Engineer: The target is phage tail assembly chaperone protein, E, or 41 or 14, from Hyphomicrobiales, possibly just one domain of it.

Target sequence: MFTRTKTRTVHFDAPFTLTGLEGVHPPGDYQVQDDEEQITGISWLAYRRVATAIEVVAGKKTSLIGIDPSELDAALELDRVLAGQESPNTTH

Starting binder: SNYDIEIEKKEDRWELFAENVKLTIIRENGKYHMTAEYHDRDKNGKAIYIDIELETIDEKDASEEEVIELAKIYLEEIIDFVKKYKEAQQ

Analyst: All the structures and binding outcomes here come from computation, not measurement.

Engineer: The first step swaps Ile50Phe and Glu53Ser into the binder. Ile50 rests against target Ile39 and Arg48, while Glu53 forms a salt bridge with target Arg4 and pairs with Leu45 through the backbone. Is this variant worse at binding?

Analyst: No, the predictions are comparable, so the start remains the current lead. Phe50 keeps the same partners. Ser53 holds the backbone pairing but loses the bridge, perhaps offset by binder Asp51 now reaching target Arg4 and Lys6.

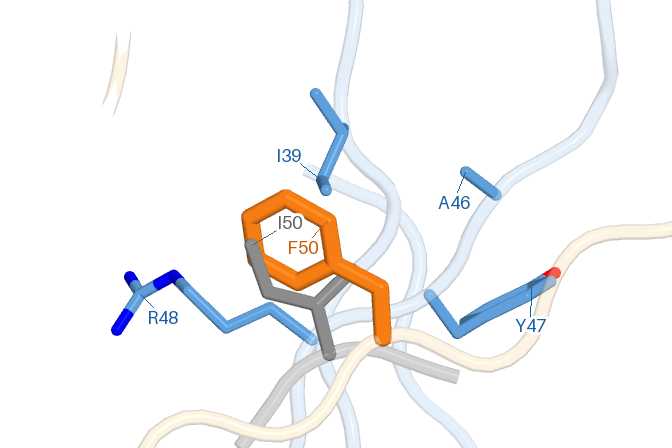
Ile50Phe is shown near target Ile39 and Arg48, with the old side chain gray, the new one orange and target residues blue. Only one of the repeated predictions is pictured each time, with dashes for its possible hydrogen bonds; the text goes by what most predictions agree on, which may be fewer bonds.

Engineer: Next come Glu37Phe and Ile50Gly. Glu37 has no steady target contact, and Ile50 lies against target Ile39 and Arg48. Where does this land relative to the current lead?

Analyst: Far below it in the predictions, with no reliable bound arrangement. Glycine removes a packing side chain and tends to destabilize strands, a plausible cause, though Phe37 may contribute.

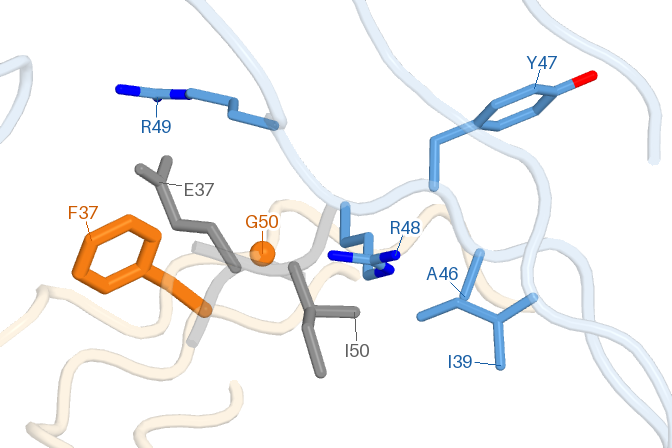
Ile50Gly and Glu37Phe are shown with target Ile39, Arg48 and Arg49.

Engineer: Now Tyr49His, Glu53Asp and Glu77Gln. Tyr49 pairs with target Arg49, leans on Pro69 and hydrogen-bonds to Ser70 and Asp73. Glu53 bridges to target Arg4, and Glu77 touches target Trp44. How does binding shift, if at all?

Analyst: Predicted binding shifts downward. Asp53 and Gln77 keep their partners, but His49 retains only target Arg49, and binder Asp51 trades its Arg49 bridge for Lys6. Those losses may matter, but the swaps can't be separated.

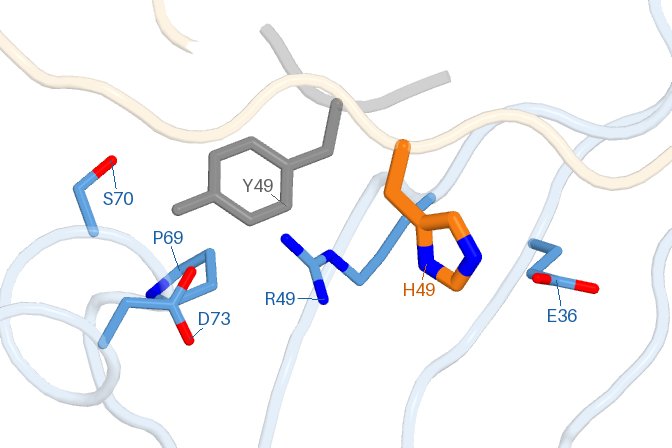
Tyr49His is shown with target Arg49, Pro69, Ser70 and Asp73.

Engineer: Take Ala47Asp and Tyr85Phe. Ala47 only grazes target Asp68, Pro69 and Ser70, and Tyr85 sits against target Ile39. Is that bad news for binding?

Analyst: No, it's predicted to be good news, and this becomes the current lead. Asp47 bridges to target Arg49, contacts Pro69 and hydrogen-bonds to Ser70, while Phe85 moves to target Arg48. Binder Tyr49 gives up several contacts, but Asp51 gains target Arg4 and Lys6. Acids meeting a basic surface probably help.

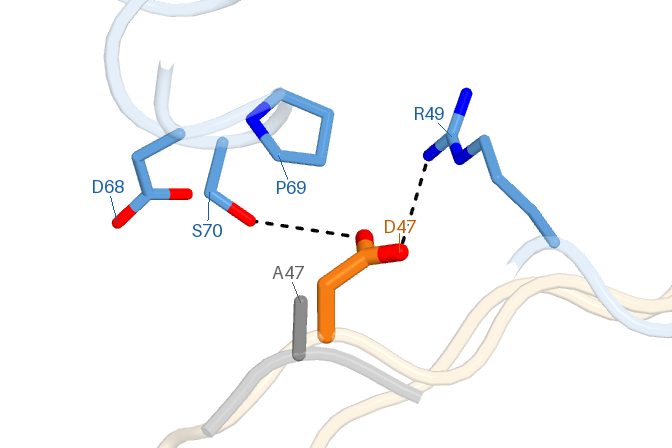
Ala47Asp is shown with target Arg49, Pro69 and Ser70.

Engineer: Then Tyr49Trp and Phe81Ile. Tyr49 pairs with and lies along target Arg49, and Phe81 contacts target Ile39, Ile42 and Trp44. Would these leave binding any different?

Analyst: Yes, it's predicted to be much weaker. Trp49 keeps target Arg49, but Ile81 reaches only Trp44. The bridges from binder Asp47 to target Arg49 and binder Asp51 to target Arg4 vanish, so the bulky indole may disturb its neighbors.

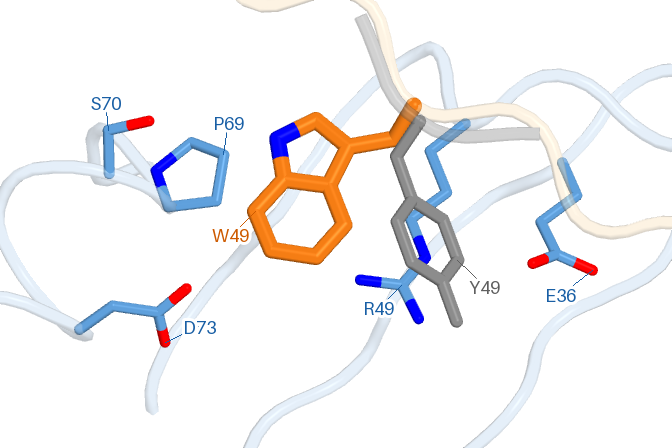
Tyr49Trp is shown with target Arg49, Pro69 and Ser70.

Engineer: Consider Glu53Ile and Glu77Ile. Glu53 engages target Arg4 and Leu45, and Glu77 touches target Trp44. Would dropping this variant mean missing a better binder?

Analyst: No, it's expected to bind about the same, so the current lead stays. Ile77 still meets target Trp44, and Ile53 keeps Leu45 without the salt bridge. That bridge again looks dispensable.

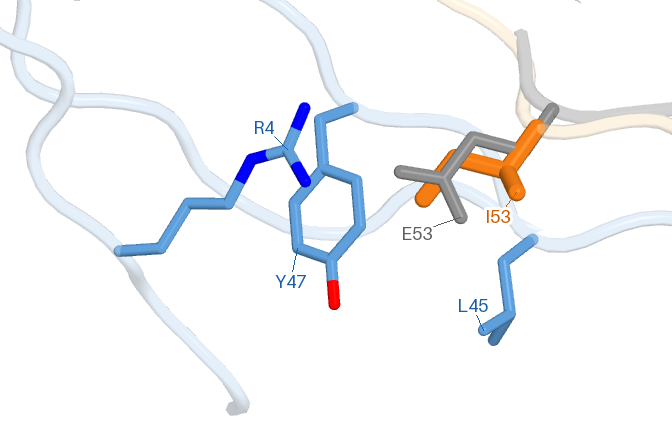
Glu53Ile is shown with target Arg4, Leu45 and Tyr47.

Engineer: The next step has His39Tyr and Asp47Ala. Binder His39 brushes target Arg49 and Asp73, while Asp47 engages target Arg49, Pro69 and Ser70. Is this worse than the current lead?

Analyst: Yes, it's predicted to be worse. Tyr39 gains a hydrogen bond to target Ser70, but Ala47 hardly reaches the aspartate's partners. That supports a role for Asp47, without isolating it.

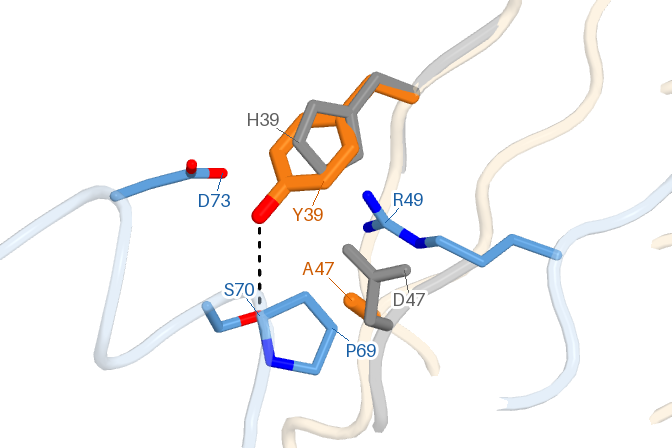
Asp47Ala and His39Tyr are shown with target Arg49, Pro69, Ser70 and Asp73.

Engineer: Now Ile52Met, Leu70Lys and Phe85Trp. Ile52 contacts target Trp44 and Ala46, Leu70 has no steady target partner, and Phe85 rests on target Arg48. Where does this land?

Analyst: Above the current lead in the predictions, so all three carry forward. Met52 keeps the same partners, and Lys70 stays off the interface. Trp85 spans target Ile39 and Arg48, so its broader ring may cover more nonpolar surface, though the credit can't be assigned.

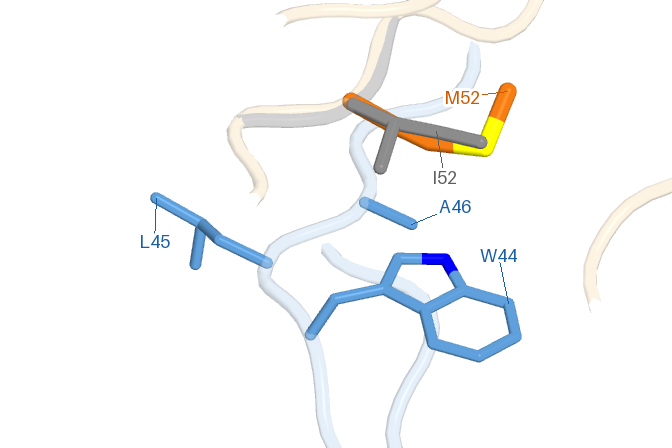
Ile52Met is shown with target Trp44, Leu45 and Ala46.

Engineer: Next are Tyr49Met and Phe81Gln. Tyr49 runs alongside target Arg49, and Phe81 sits among target Ile39, Ile42 and Trp44. Which way does binding shift, if it does?

Analyst: Upward, by prediction, making this the current lead. Met49 keeps target Arg49. Gln81 touches target Ile42 and hydrogen-bonds to both the backbone and side chain of Ser43. Binder Met52 moves from target Trp44 to Ile42, and binder Tyr74 replaces Glu77 against Trp44. Glutamine's amide may suit this loop by satisfying polar groups that a phenyl ring cannot.

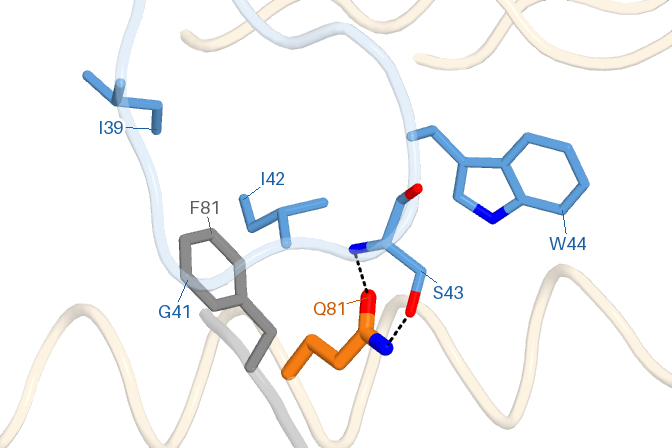
Phe81Gln is shown with target Ile39, Ile42, Ser43 and Trp44.

Engineer: What about Glu53Leu and Leu54Tyr? Glu53 engages target Arg4 and Leu45, and Leu54 lies against target Trp44. Is this bad news for binding?

Analyst: Yes, the predictions say so. Leu53 keeps its backbone bond but turns toward target Trp44, while Tyr54 leaves Trp44 for Leu45 and a hydrogen bond to Arg4. Since losing the bridge is tolerated in earlier steps, the rearranged packing is the likelier cause.

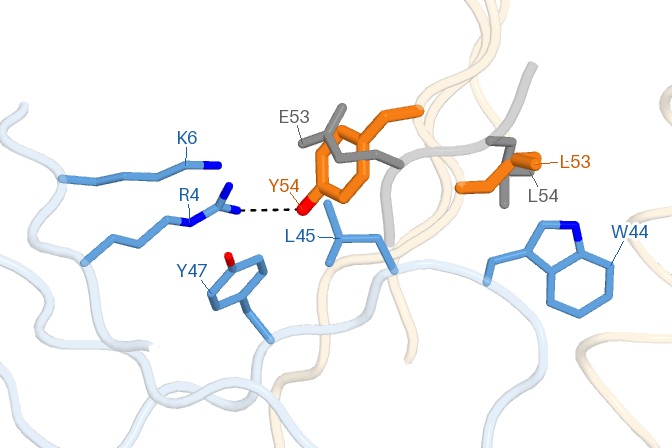
Glu53Leu and Leu54Tyr are shown with target Arg4, Trp44 and Leu45.

Engineer: Then Arg41Gly and Ile48Arg. Binder Arg41 only skims target Ser70, and binder Ile48 skims target Arg48. Would binding be any different?

Analyst: Yes, the modelled binding is far weaker. Neither new residue holds a steady target contact, and such small losses don't explain the drop. Glycine might loosen the binder's sheet, or the new arginine might be repelled by the target's nearby arginines.

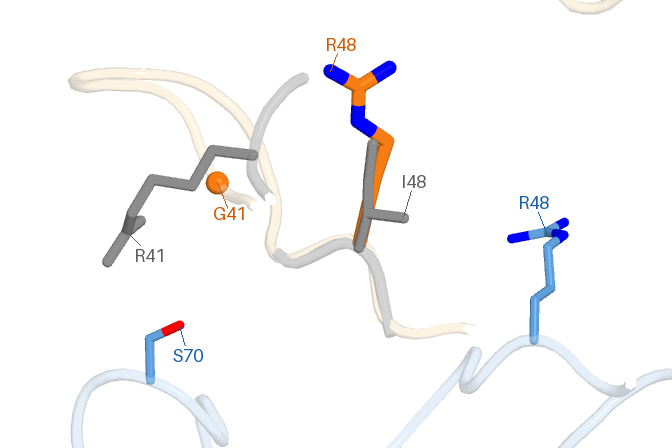
Arg41Gly and Ile48Arg are shown with target Arg48 and Ser70.

Engineer: Here are Ile78Thr and Gln81Ile. Ile78 presses on target Trp44, and Gln81 holds target Ile42 and Ser43. Would passing over this variant mean missing a better binder?

Analyst: No, predicted binding declines. Thr78 replaces nonpolar packing with a hydrogen bond to target Trp44, and Ile81 keeps Ile42 but loses Ser43. Other binder residues add packing around this loop, apparently too little to compensate.

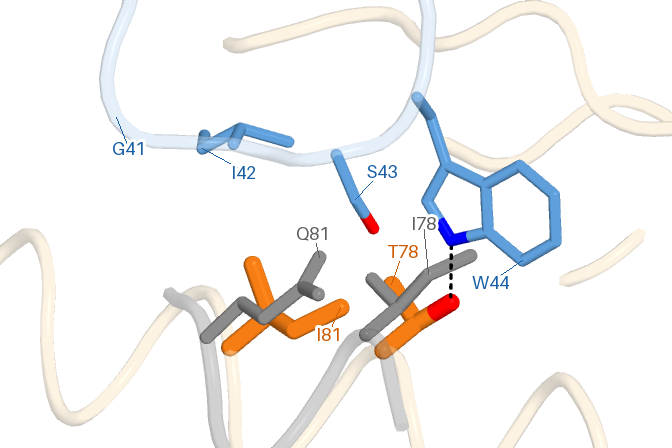
Gln81Ile and Ile78Thr are shown with target Ile42, Ser43 and Trp44.

Engineer: Now Met49Asp and Gln81Trp. Met49 lies along target Arg49, and Gln81 meets target Ile42 and Ser43. Is this variant worse at binding?

Analyst: Yes, it's computed to be worse, although Asp49 adds a bridge to target Arg49 and Trp81 contacts Ile39, Ile42 and Trp44. The Ser43 bonds disappear, as does binder Asp51's bridge to target Arg4. Those losses may outweigh the additions.

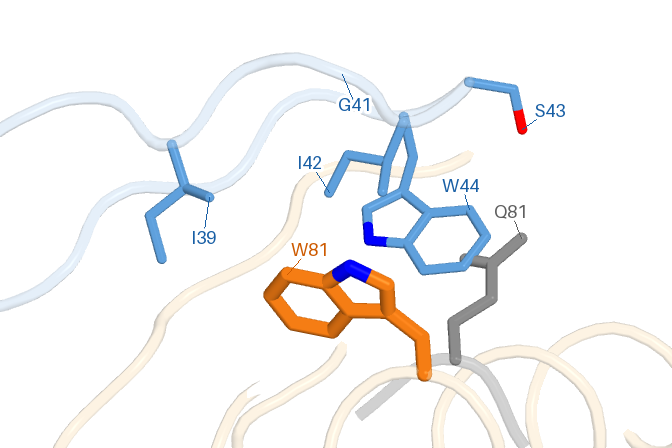
Gln81Trp is shown with target Ile39, Ile42, Ser43 and Trp44.

Engineer: Take Asp51Tyr and Gln81Phe. Asp51 bridges to target Arg4 and pairs with Tyr47, close to the like-charged Glu36. Gln81 engages target Ile42 and Ser43. Where does this fall against the current lead?

Analyst: Below it, as modelled. Tyr51 keeps the backbone pairing, touches target Glu36 and hydrogen-bonds to Arg49, but loses Arg4. Phe81 contacts target Ile42 and Trp44, without Ser43. Relieving the charge repulsion apparently doesn't repay the lost polar bonds.

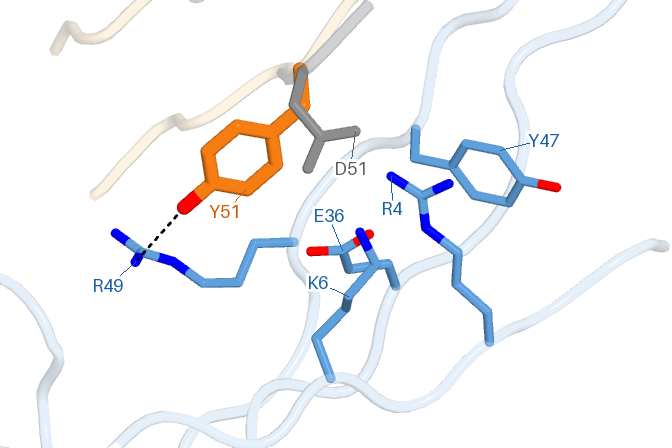
Asp51Tyr is shown with target Arg4, Glu36, Tyr47 and Arg49.

Engineer: Next, Ile50Val and Gln81Val. Ile50 sits against target Ile39 and Arg48, and Gln81 against target Ile42 and Ser43. Does binding shift?

Analyst: It shifts downward in the predictions. Val50 keeps both partners, and Val81 retains only target Ile42. The missing Ser43 bonds are again a suspect, though the smaller side chain at position 50 could contribute.

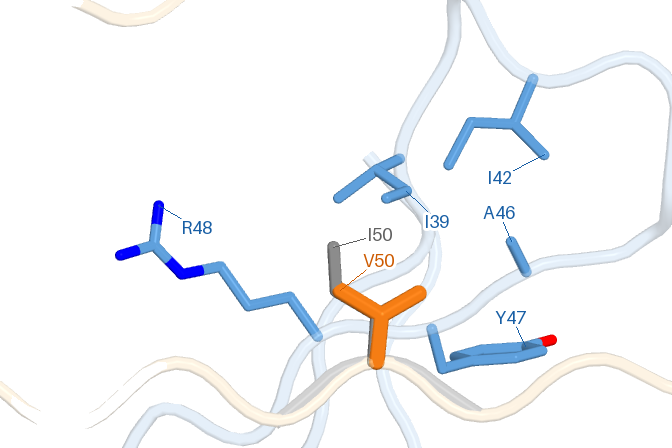
Ile50Val is shown with target Ile39, Ile42 and Arg48.

Engineer: Then Met49Trp and Glu53Tyr. Met49 pairs with target Arg49, and Glu53 engages target Arg4 and Leu45. Is this bad news for binding?

Analyst: Yes, predicted binding falls sharply. Tyr53 hydrogen-bonds to target Arg4 and Lys6, and Trp49 keeps Arg49. Yet binder Asp47 and Asp51 lose the same bridges as in the earlier Trp49 variant, which casts suspicion on the tryptophan.

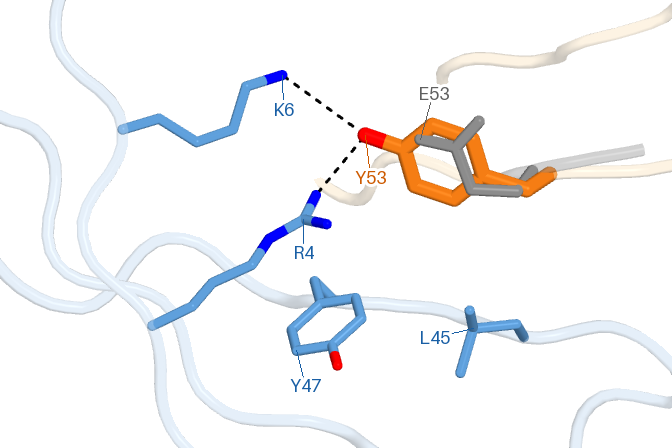
Glu53Tyr is shown with target Arg4, Lys6 and Leu45.

Engineer: Which design is best overall?

Analyst: The one carrying Ala47Asp, Tyr49Met, Ile52Met, Leu70Lys, Phe81Gln and Tyr85Trp. It is predicted to bind far better than the start, with a confidently modelled interface.

Final binder: SNYDIEIEKKEDRWELFAENVKLTIIRENGKYHMTAEYHDRDKNGKDIMIDMELETIDEKDASEEEVIEKAKIYLEEIIDQVKKWKEAQQ

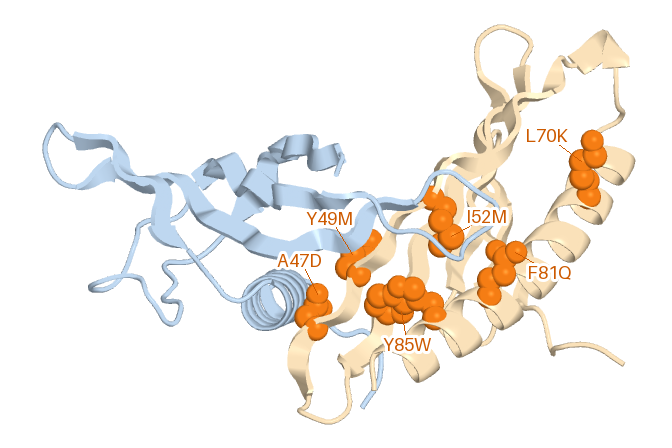
The whole final complex is shown with the target pale blue, the binder pale orange and side chains that differ from the start as orange spheres.

Engineer: So what does this target want from a binder?

Analyst: The predictions favor a strand whose positions 49, 51 and 53 pair through the backbone with target Arg49, Tyr47 and Leu45. They favor aspartates at binder positions 47 and 51, facing target Arg49 and Arg4, and a flexible methionine at 49. The charge at 53 seems optional.

Around target Ile39, Ile42 and Trp44, they favor nonpolar packing from binder Ile50, Met52, Leu54, Tyr74, Ile78 and Trp85, together with a polar Gln81 that bonds to target Ser43.

They argue against tryptophan at binder position 49, glycine in the strands at 41 or 50, arginine at 48, and replacing Gln81 with a hydrophobic residue. Because the swaps always come in groups, each of these preferences remains an inference.